# An antibody against the Defective in cullin neddylation protein

The surface this antibody Fv covers on the Defective in cullin neddylation protein of Torulaspora globosa is built from helices and their connecting loops. It mixes acidic and basic side chains with exposed hydrophobic ones. Nothing here has been assayed: the structures and all effects on binding are model predictions.

Target sequence: MEVTYPEELLALYDRYANKELDRIDIDGLIRLIRDLEYKLEDLVTISLAKIMHCSKLAEGISKDTFLSTWYMQGCSTIAQMRHVLEDLDIRLQTDLDYLAEIYKYAFDLAVDSNTRNLDLDTAIEYWRLFFQPQYSVHVDEKLMSSWLRFLRESGKQNVTRDTWQMLLEFFKRFPSLEAVKENYNEEDAWPYIIDEFYEYLQVESLI

Starting antibody: VH: QVQLQQPGAELVKPGASVKLSCKASGYTFTDYYIHWVKQRPGHGLEWIGEINPKDGITNYNEKIQKKATLTADKSSSTAFMQLSSLTSEDSAVYYCARETSGNALDVWGAGTTVTVSS VL: DILLTQSPAILSVSPGERVSFSCRASQSVFLLLHWYQQRTNGSPRLLIKYASVRVSGIPSRFSGSGSGTDFTLSINSVESEDIANYYCQQDNSRPLTFGSGTKLEIK

Here is the predicted structure of the unmutated complex.
């Protein structure tokens, strides 16, 4: 064998692997998250999926990917893996570029390969996770609720990649209704839906 | 072949207790949680609780009156649910089910029909 | 507790028709939503796990979709053996909860 993995790490793989497929499927991923003492609603679980190179939750993780990932992190136990996630969670709170990286990845993880758009309800759930006060980009609740109300009232069913990525840039520059009122310039290069949202805020006397 | 075997029926008197069994076969009993689910006619499915057979740790539905005590016997690969102080509202079909790693219930017993009659 | 609301309560269709079952959660359950079939006098049978993952041995005419709060189970060409009650179930939080069910009938 070119690489000898620790027996403890091999035992963890066996705990999470589907025995028939010899890979970690979505059942195994959920068990791992719960053994790490996290919930699927914890943002850092998206970081976990990314370090394990998960392309789609339904496809899961190959044996080689699981073993090489954790071996390269120096992890052979759940406690060591949890420590890595604690560090990644700190980065989500303190490192704007890291949060942006995970935000971009979340779209790719959740998007339907056929339509290339993200279901609006899924997008709303992720936005509520990403833009919480404890993370690197935090958005005033009045602004967030206005955005969500705007989308639902407009009848949108899906979110494009461009809208997804530009919304992060919008919230970084305008984290509040006051910031939008004072600094938004319609001549800047925003997607049309962002200009429509600005007009919505004016019509509703929110700015 | 993964199976959970339950007795078909139990007839009991009001105020009594009954102990329902769920015998597992075809897999490693201690690797999977066992859940118990109640179904009254016209009321759908109601989760009662779960037990980890490896260590006996339980979790119960706190939103309903606690009537159940869950236990497991590793040597016989059997999970048990004791129902106490039975009333007519406890007349139902009671299922045991095995979870996958993610709490989907992939194997169900045939259910035990408990009838509480005076 | 997470309330799962299924609609409609009864679906009546002809053989070969496409049918869809709706399940709405009172709060997000992400993808932690499962679908069961229960035939008359039978026990529940897991069909779809994690909103869209068909369980091994389930016919390909069954599919699931959705995330968050709105979920759909579909049968693309109903067969007579599909007459049953269909339940959704969430496992995002305890207690585990089930929807009230949708009964599928054949006209």
């Amino acid at each position: 064998m070119e690489v000898t993995y620790p027996e403890e790490l091999l035992a963890l793989y066996d705990r999470y692997a589907n025995k028939e497929l010899d890979r970690i499927d979505i059942d195994g991923l959920i068990r791992l998250i719960r053994d790490l003492e996290y919930k699927l609603e914890d943002l850092v679980t998206i970081s976990l999926a990314k370090i394990m190179h998960c392309s789609k939750l339904a496809e899961g993780i190959s044996k080689d990917t699981f073993l090489s990932t954790w071996y390269m992190q120096g992890c052979s136990t759940i406690a060591q893996m949890r420590h890595v996630l604690e560090d990644l969670d700190i980065r989500l709170q303190t490192d704007l570029d890291y949060l942006a990286e995970i935000y971009k990845y979340a779209f790719d993880l959740a998007v339907d390969s056929n339509t290339r758009n993200l279901d609006l309800d899924t997008a709303i759930e992720y936005w509520r996770l990403f833009f919480q006060p404890q993370y690197s980009v935090h958005v005033d609740e009045k602004l967030m609720s206005s955005w969500l109300r705007f989308l639902r009232e407009s009848g949108k069913q899906n979110v494009t990649r461009d809208t997804w990525q530009m919304l992060l840039e919008f919230f970084k520059r305008f984290p509040s209704l006051e910031a939008v009122k004072e600094n938004y310039n319609e001549e800047d290069a925003w997607p049309y839906i962002i200009d429509e949202f600005y007009e919505y805020l004016q019509v509703e006397s929110l700015i | 072949q993964v199976q959970l075997q339950q007795p078909g029926a139990e007839l009991v008197k009001p105020g009594a207790s009954v102990k329902l069994s769920c015998k597992a076969s075809g897999y490693t009993f201690t690797d999977y949680y066992i859940h118990w689910v109640k179904q009254r006619p016209g009321h759908g499915l109601e989760w009662i609780g779960e037990i980890n057979p490896k260590d006996g740790i339980t979790n119960y539905n706190e939103k309903i009156q606690k009537k159940a005590t869950l236990t497991a016997d590793k040597s016989s690969s059997t999970a048990f649910m004791q129902l106490s102080s039975l009333t007519s509202e406890d007349s139902a079909v009671y299922y045991c089910a095995r979870e996958t790693s993610g709490n989907a219930l992939d194997v169900w017993g045939a259910g035990t029909t408990v009838t509480v009659s005076s | 507790d997470i309330l799962l609301t299924q609609s409609p309560a009864i679906l009546s269709v002809s053989p070969g028709e496409r049918v869809s079952f709706s399940c709405r959660a009172s709060q997000s359950v992400f993808l932690l939503l499962h679908w069961y079939q229960q035939r008359t006098n039978g026990s529940p049978r897991l069909l779809i796990k994690y909103a869209s993952v068909r369980v091994s041995g389930i016919p390909s005419r069954f599919s699931g979709s959705g995330s968050g709060t709105d979920f759909t189970l579909s049968i693309n060409s109903v067969e007579s053996e599909d007459i049953a009650n269909y339940y959704c179930q969430q496992d995002n939080s305890r207690p585990l909860t089930f929807g009230s069910g949708t009964k599928l009938e054949i006209k």

Numbering runs sequentially along each chain, without an antibody numbering scheme. Each round mutates the parent sequence, meaning the best design so far, and is compared with it.

## Heavy CDR3 and the light-chain loops

Round 1 makes heavy Asn103Glu and light Phe30Tyr, and the variant ranks far worse. In the parent, heavy Asn103 in CDR3 hydrogen-bonds to target Arg34, while light Phe30 in CDR1 rests against target Glu41 and Leu129. Glutamate might seem a natural partner for arginine, but the variant cannot be placed reliably, so its contacts are unknown.

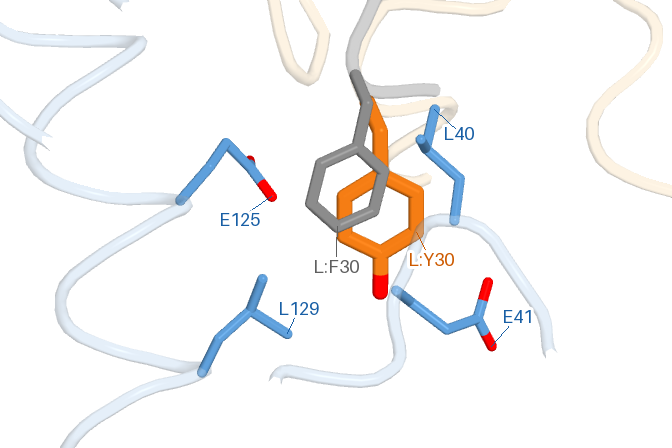
Light Phe30Tyr near target Leu40, Glu41, Glu125 and Leu129, with the old side chain gray, the new one orange and target residues blue. Here and below, any dashes link polar atoms that lie close in one sampled model; the text counts only contacts that most of the models share.

Round 2 combines heavy Thr100Tyr with light Phe30Tyr/Asn92Ser and is strongly disfavored by the calculation. Heavy Thr100 hydrogen-bonds to target Asp27, whereas light Asn92 in CDR3 only grazes target Glu41. A bulky ring may not fit where threonine does, but the binding mode is uncertain and no mutation can be singled out.

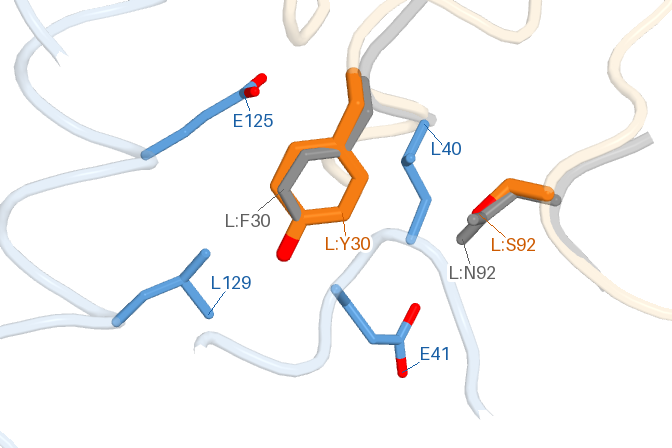
Light Phe30Tyr/Asn92Ser, overlaid on the parent pose, near target Leu40, Glu41, Glu125 and Leu129.

With heavy Ser101Leu/Gly102Leu, the round 3 variant is expected to be a much weaker binder. Heavy Ser101 lies against target Asp27 and Arg31, and the heavy Gly102 backbone hydrogen-bonds to target Arg34. No dependable complex emerges, perhaps because leucines crowd this charged surface or distort the loop.

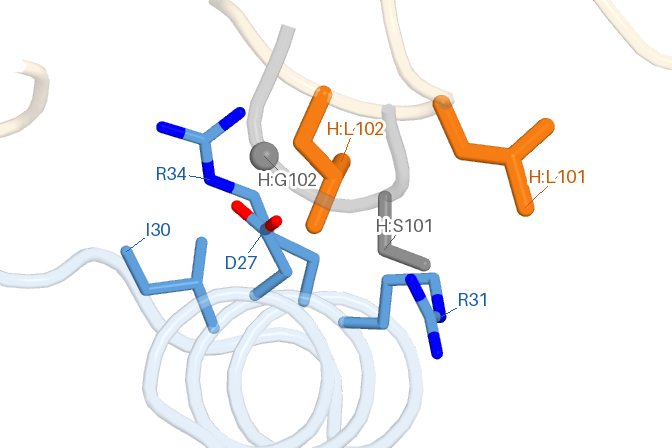
Heavy Ser101Leu/Gly102Leu beside target Asp27, Ile30, Arg31 and Arg34.

## Around target Asp27 and Ile30

In round 4, heavy Asp31Glu with light Leu32Gly/Tyr50Leu is predicted to be highly deleterious. Heavy Asp31 in CDR1 makes a backbone hydrogen bond to target Arg31, and light Leu32 touches target Leu40. Light Tyr50 in CDR2 covers target Ile26, Asp27 and Ile30 and hydrogen-bonds to Asp27. Losing a hydrophobic side chain and a hydroxyl could explain why the variant finds no clear placement.

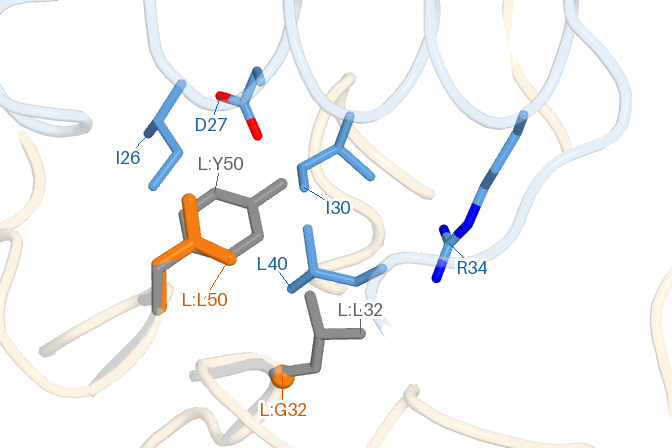
Light Leu32Gly/Tyr50Leu, overlaid on the parent pose, near target Ile26, Asp27, Ile30 and Leu40.

Round 5, heavy Ser101Gly with light Tyr50Asp, ranks far worse. The pose is unresolved, but in the parent's arrangement the mutations would strip side-chain contact from target Asp27 and set a negative charge beside it, a likely source of repulsion.

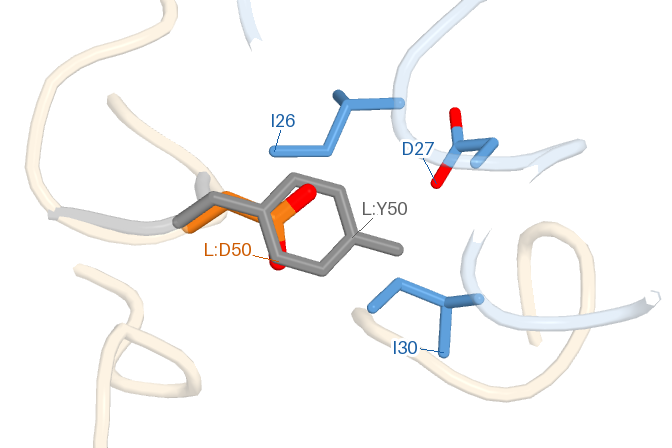
Light Tyr50Asp, overlaid on the parent pose, beside target Ile26, Asp27 and Ile30.

Heavy Ser101Lys/Asn103Trp and light Tyr50Met make up round 6, which the calculation strongly disfavors. Methionine cannot reproduce the tyrosine's hydrogen bond to target Asp27, and tryptophan is far larger than the asparagine that meets target Arg34. With no trustworthy geometry, the lysine cannot be judged separately.

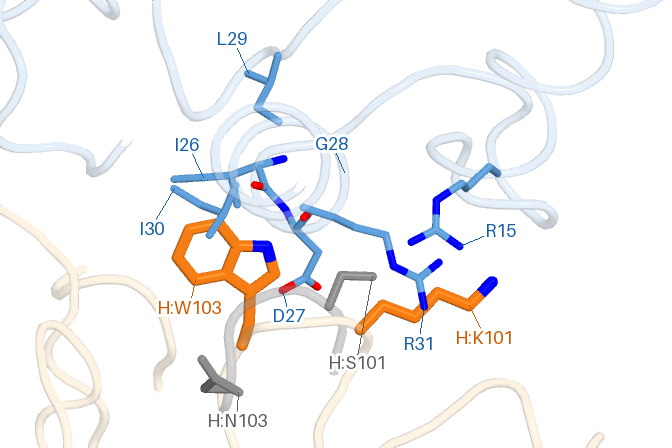
Heavy Ser101Lys/Asn103Trp, overlaid on the parent pose, near target Arg15, Asp27, Ile30 and Arg31.

Round 7 brings heavy Ser101Asn/Gly102Lys, and a much weaker binder is expected. Again the model settles on no complex. As in round 3, the glycine that bonds to target Arg34 gains a side chain, suggesting that this spot needs smallness or flexibility, though neither round isolates it.

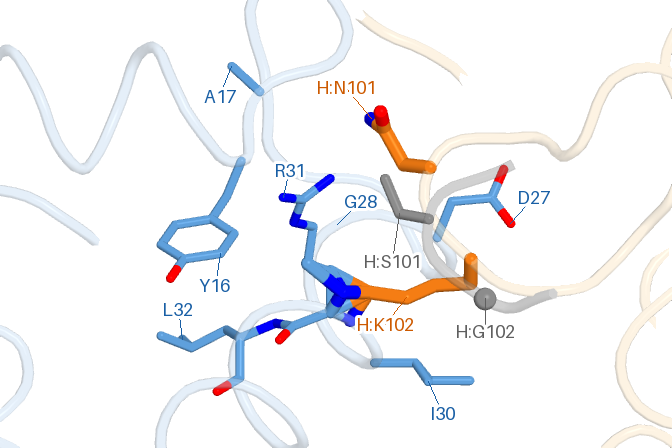
Heavy Ser101Asn/Gly102Lys near target Tyr16, Asp27, Ile30 and Arg31.

Round 8 introduces heavy Asn52Asp/Ser101Arg and ranks better, becoming the parent sequence. Heavy Arg101 keeps the serine's contacts with target Asp27 and Arg31 and adds a hydrogen bond to the backbone of target Arg15. Heavy position 52, in CDR2, has no lasting target contact in either form. The arginine's reach is therefore the likelier explanation, although the mutations are not tested apart.

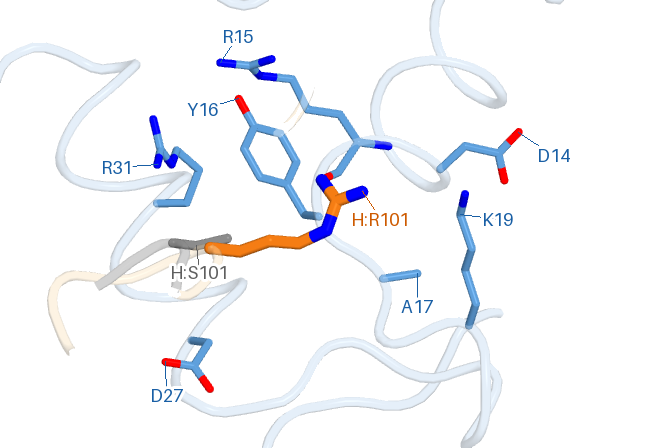
Heavy Ser101Arg among target Arg15, Tyr16, Asp27 and Arg31.

## Target Ile26, Leu40 and their neighbors

Light Leu31Ile/Val53Leu, in round 9, is predicted to be beneficial and is carried forward. Light Ile31 contacts target Leu40 as the leucine does. In CDR2, light Leu53 retains the valine's contact with target Ala58 and also reaches target Ile26. Fuller hydrophobic coverage may outweigh the lost hydrogen bond between light framework Ser67 and target Thr122.

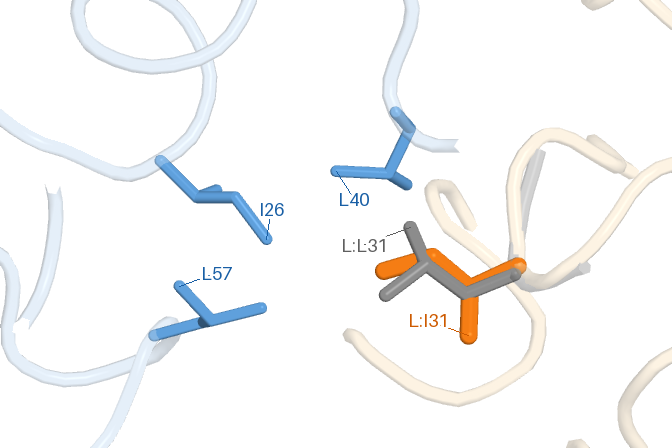
Light Leu31Ile near target Ile26, Leu40 and Leu57.

## From target Arg34 to Tyr126

Round 10 joins heavy Ile57Lys/Asn103Arg to light Asn92Asp, and the calculation favors it, so all three are kept. Heavy Arg103 still lies against target Arg34 but trades a hydrogen bond for a nearby like charge. Light Asp92 sits close to target Glu41, also a like charge, and heavy position 57 stays out of steady contact. Light Arg94 is no longer close to target Arg34, possibly easing repulsion, while heavy Tyr33 loses touch with target Arg31. These contacts do not readily explain the gain.

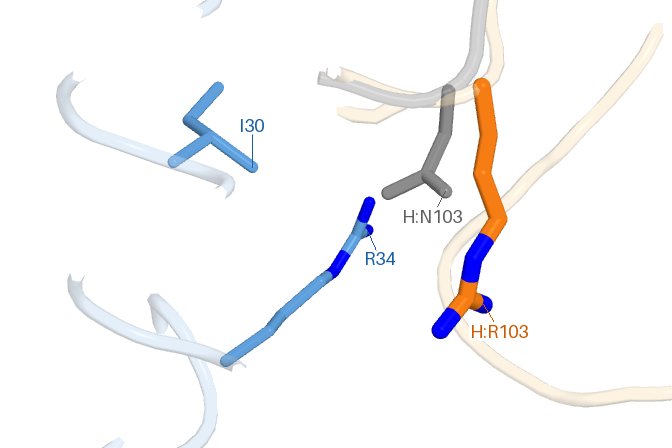
Heavy Asn103Arg beside target Ile30 and Arg34.

Round 11 tries light Phe30His/Asp92Arg, which ranks far worse. In the parent, light Phe30 spans target Leu40, Glu41, Glu125, Tyr126 and Leu129; the smaller, more polar histidine touches only Tyr126. Light Arg92 meets target Glu41 and hydrogen-bonds to the Leu40 backbone, but the pose shifts. Heavy Glu99 gains a salt bridge to target Arg34, while heavy Asp31 loses one to target Lys19, and light Ser28 and Ile31 lose target Glu125 and Leu40, respectively. Fixing a local charge mismatch apparently cannot offset the wider disruption.

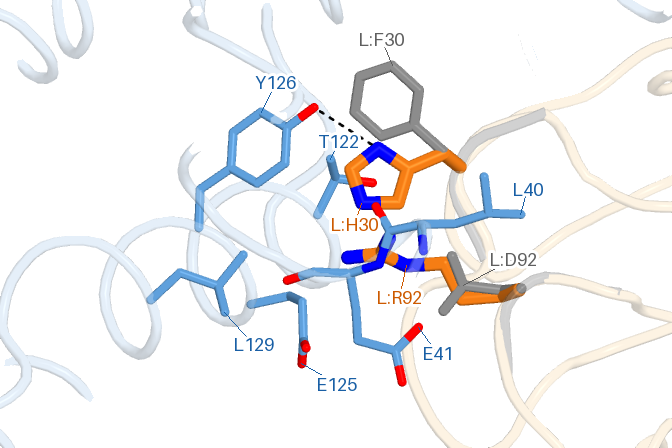
Light Phe30His/Asp92Arg near target Leu40, Glu41, Glu125 and Tyr126, with the old binder overlaid on the new pose.

For round 12, heavy Arg103Tyr with light Phe30Tyr is expected to give a weaker binder. Heavy Tyr103 stays against target Arg34 without the like charge, but light Arg94 comes close to that residue again. Light Tyr30 gains a hydrogen bond to target Tyr126 yet loses Glu41 and Leu129. The salt bridge from heavy Asp31 to target Lys19 also disappears, and these losses plausibly dominate.

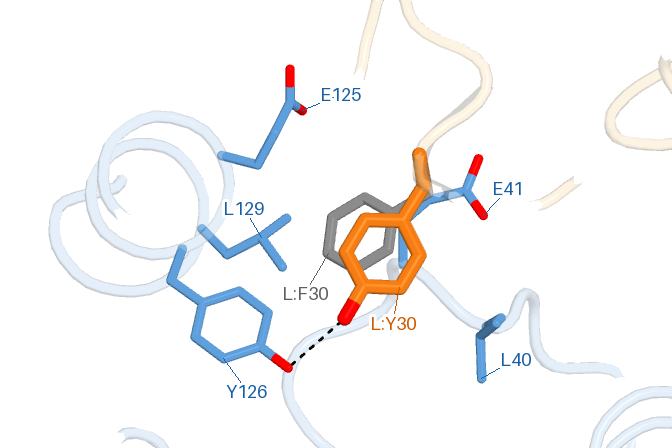
Light Phe30Tyr among target Leu40, Glu41, Glu125, Tyr126 and Leu129.

In round 13, light Leu32Tyr/Tyr50Val/Asp91Ala is predicted to be severely deleterious. It enlarges a side chain touching target Leu40, removes the ring and hydroxyl at target Asp27, and deletes the carboxylate that pairs with target Arg34. The complex cannot be modelled with confidence, and any of these could be responsible.

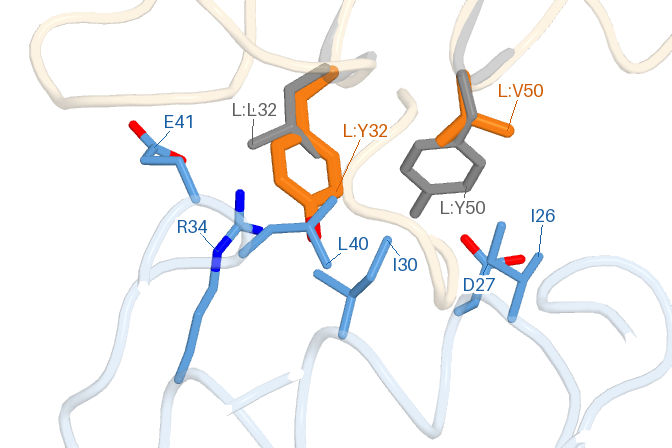
Light Leu32Tyr/Tyr50Val, overlaid on the parent pose, near target Ile26, Asp27, Ile30, Arg34 and Leu40.

Round 14 combines heavy Glu99Asp/Asp106Gly with light Arg94Glu, and it ranks better and is kept. Neither heavy CDR3 position contacts the target steadily, before or after. Light Glu94 forms a salt bridge with target Arg34, where the parent's arginine has no steady contact. Heavy Glu50 also pairs with Arg34, while light Asp91 loses its bonds to it. Heavy Arg101 gains a hydrogen bond to the target Tyr16 backbone, and light Lys49 settles against target Asp27. Better charge matching is a reasonable inference, though no mutation is isolated.

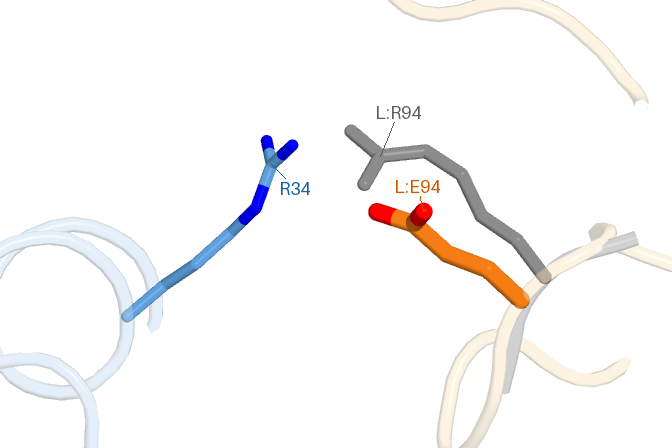
Light Arg94Glu beside target Arg34.

## The whole interface

The round 14 design is the overall best. It ranks far better than the start, with a confidently predicted interface, and carries heavy Asn52Asp/Ile57Lys/Glu99Asp/Ser101Arg/Asn103Arg/Asp106Gly and light Leu31Ile/Val53Leu/Asn92Asp/Arg94Glu.

Final antibody: VH: QVQLQQPGAELVKPGASVKLSCKASGYTFTDYYIHWVKQRPGHGLEWIGEIDPKDGKTNYNEKIQKKATLTADKSSSTAFMQLSSLTSEDSAVYYCARDTRGRALGVWGAGTTVTVSS VL: DILLTQSPAILSVSPGERVSFSCRASQSVFILLHWYQQRTNGSPRLLIKYASLRVSGIPSRFSGSGSGTDFTLSINSVESEDIANYYCQQDDSEPLTFGSGTKLEIK

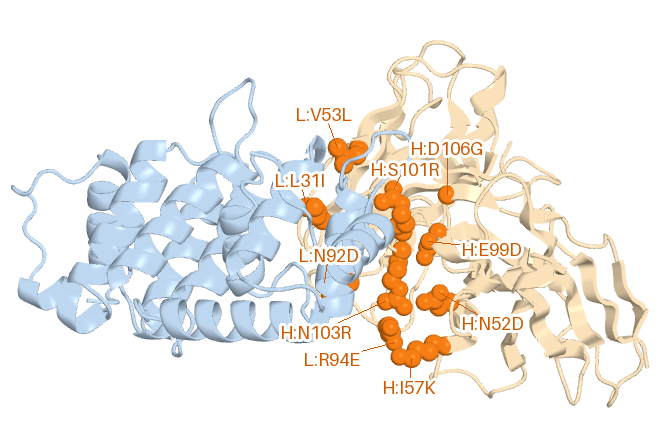
The final complex, with the target pale blue, the binder pale orange and side chains that differ from the start as orange spheres.

The predictions favor surrounding target Asp27 with hydrogen-bond donors and positive charge: heavy Thr100, light Tyr50 and light framework Lys49. They favor arginine at heavy 101, which reaches the target Tyr16 backbone and Asp25. Acidic side chains suit the basic residues, with heavy Glu50 and light Glu94 at target Arg34, heavy Asp31 at target Lys19, and light Asp92 at target Lys39. Hydrophobic light Phe30, Ile31 and Leu32 cover target Leu40, while light Leu53 covers target Ile26 and Ala58.

The calculations argue against replacing light Tyr50, making light Phe30 more polar, or enlarging heavy Gly102, although each was tried only alongside other mutations. Charge alone is an unreliable guide, since the best design keeps heavy Arg103 against target Arg34. Above all, the predictions favor extending the interface while preserving the contacts that appear to hold the antibody in place.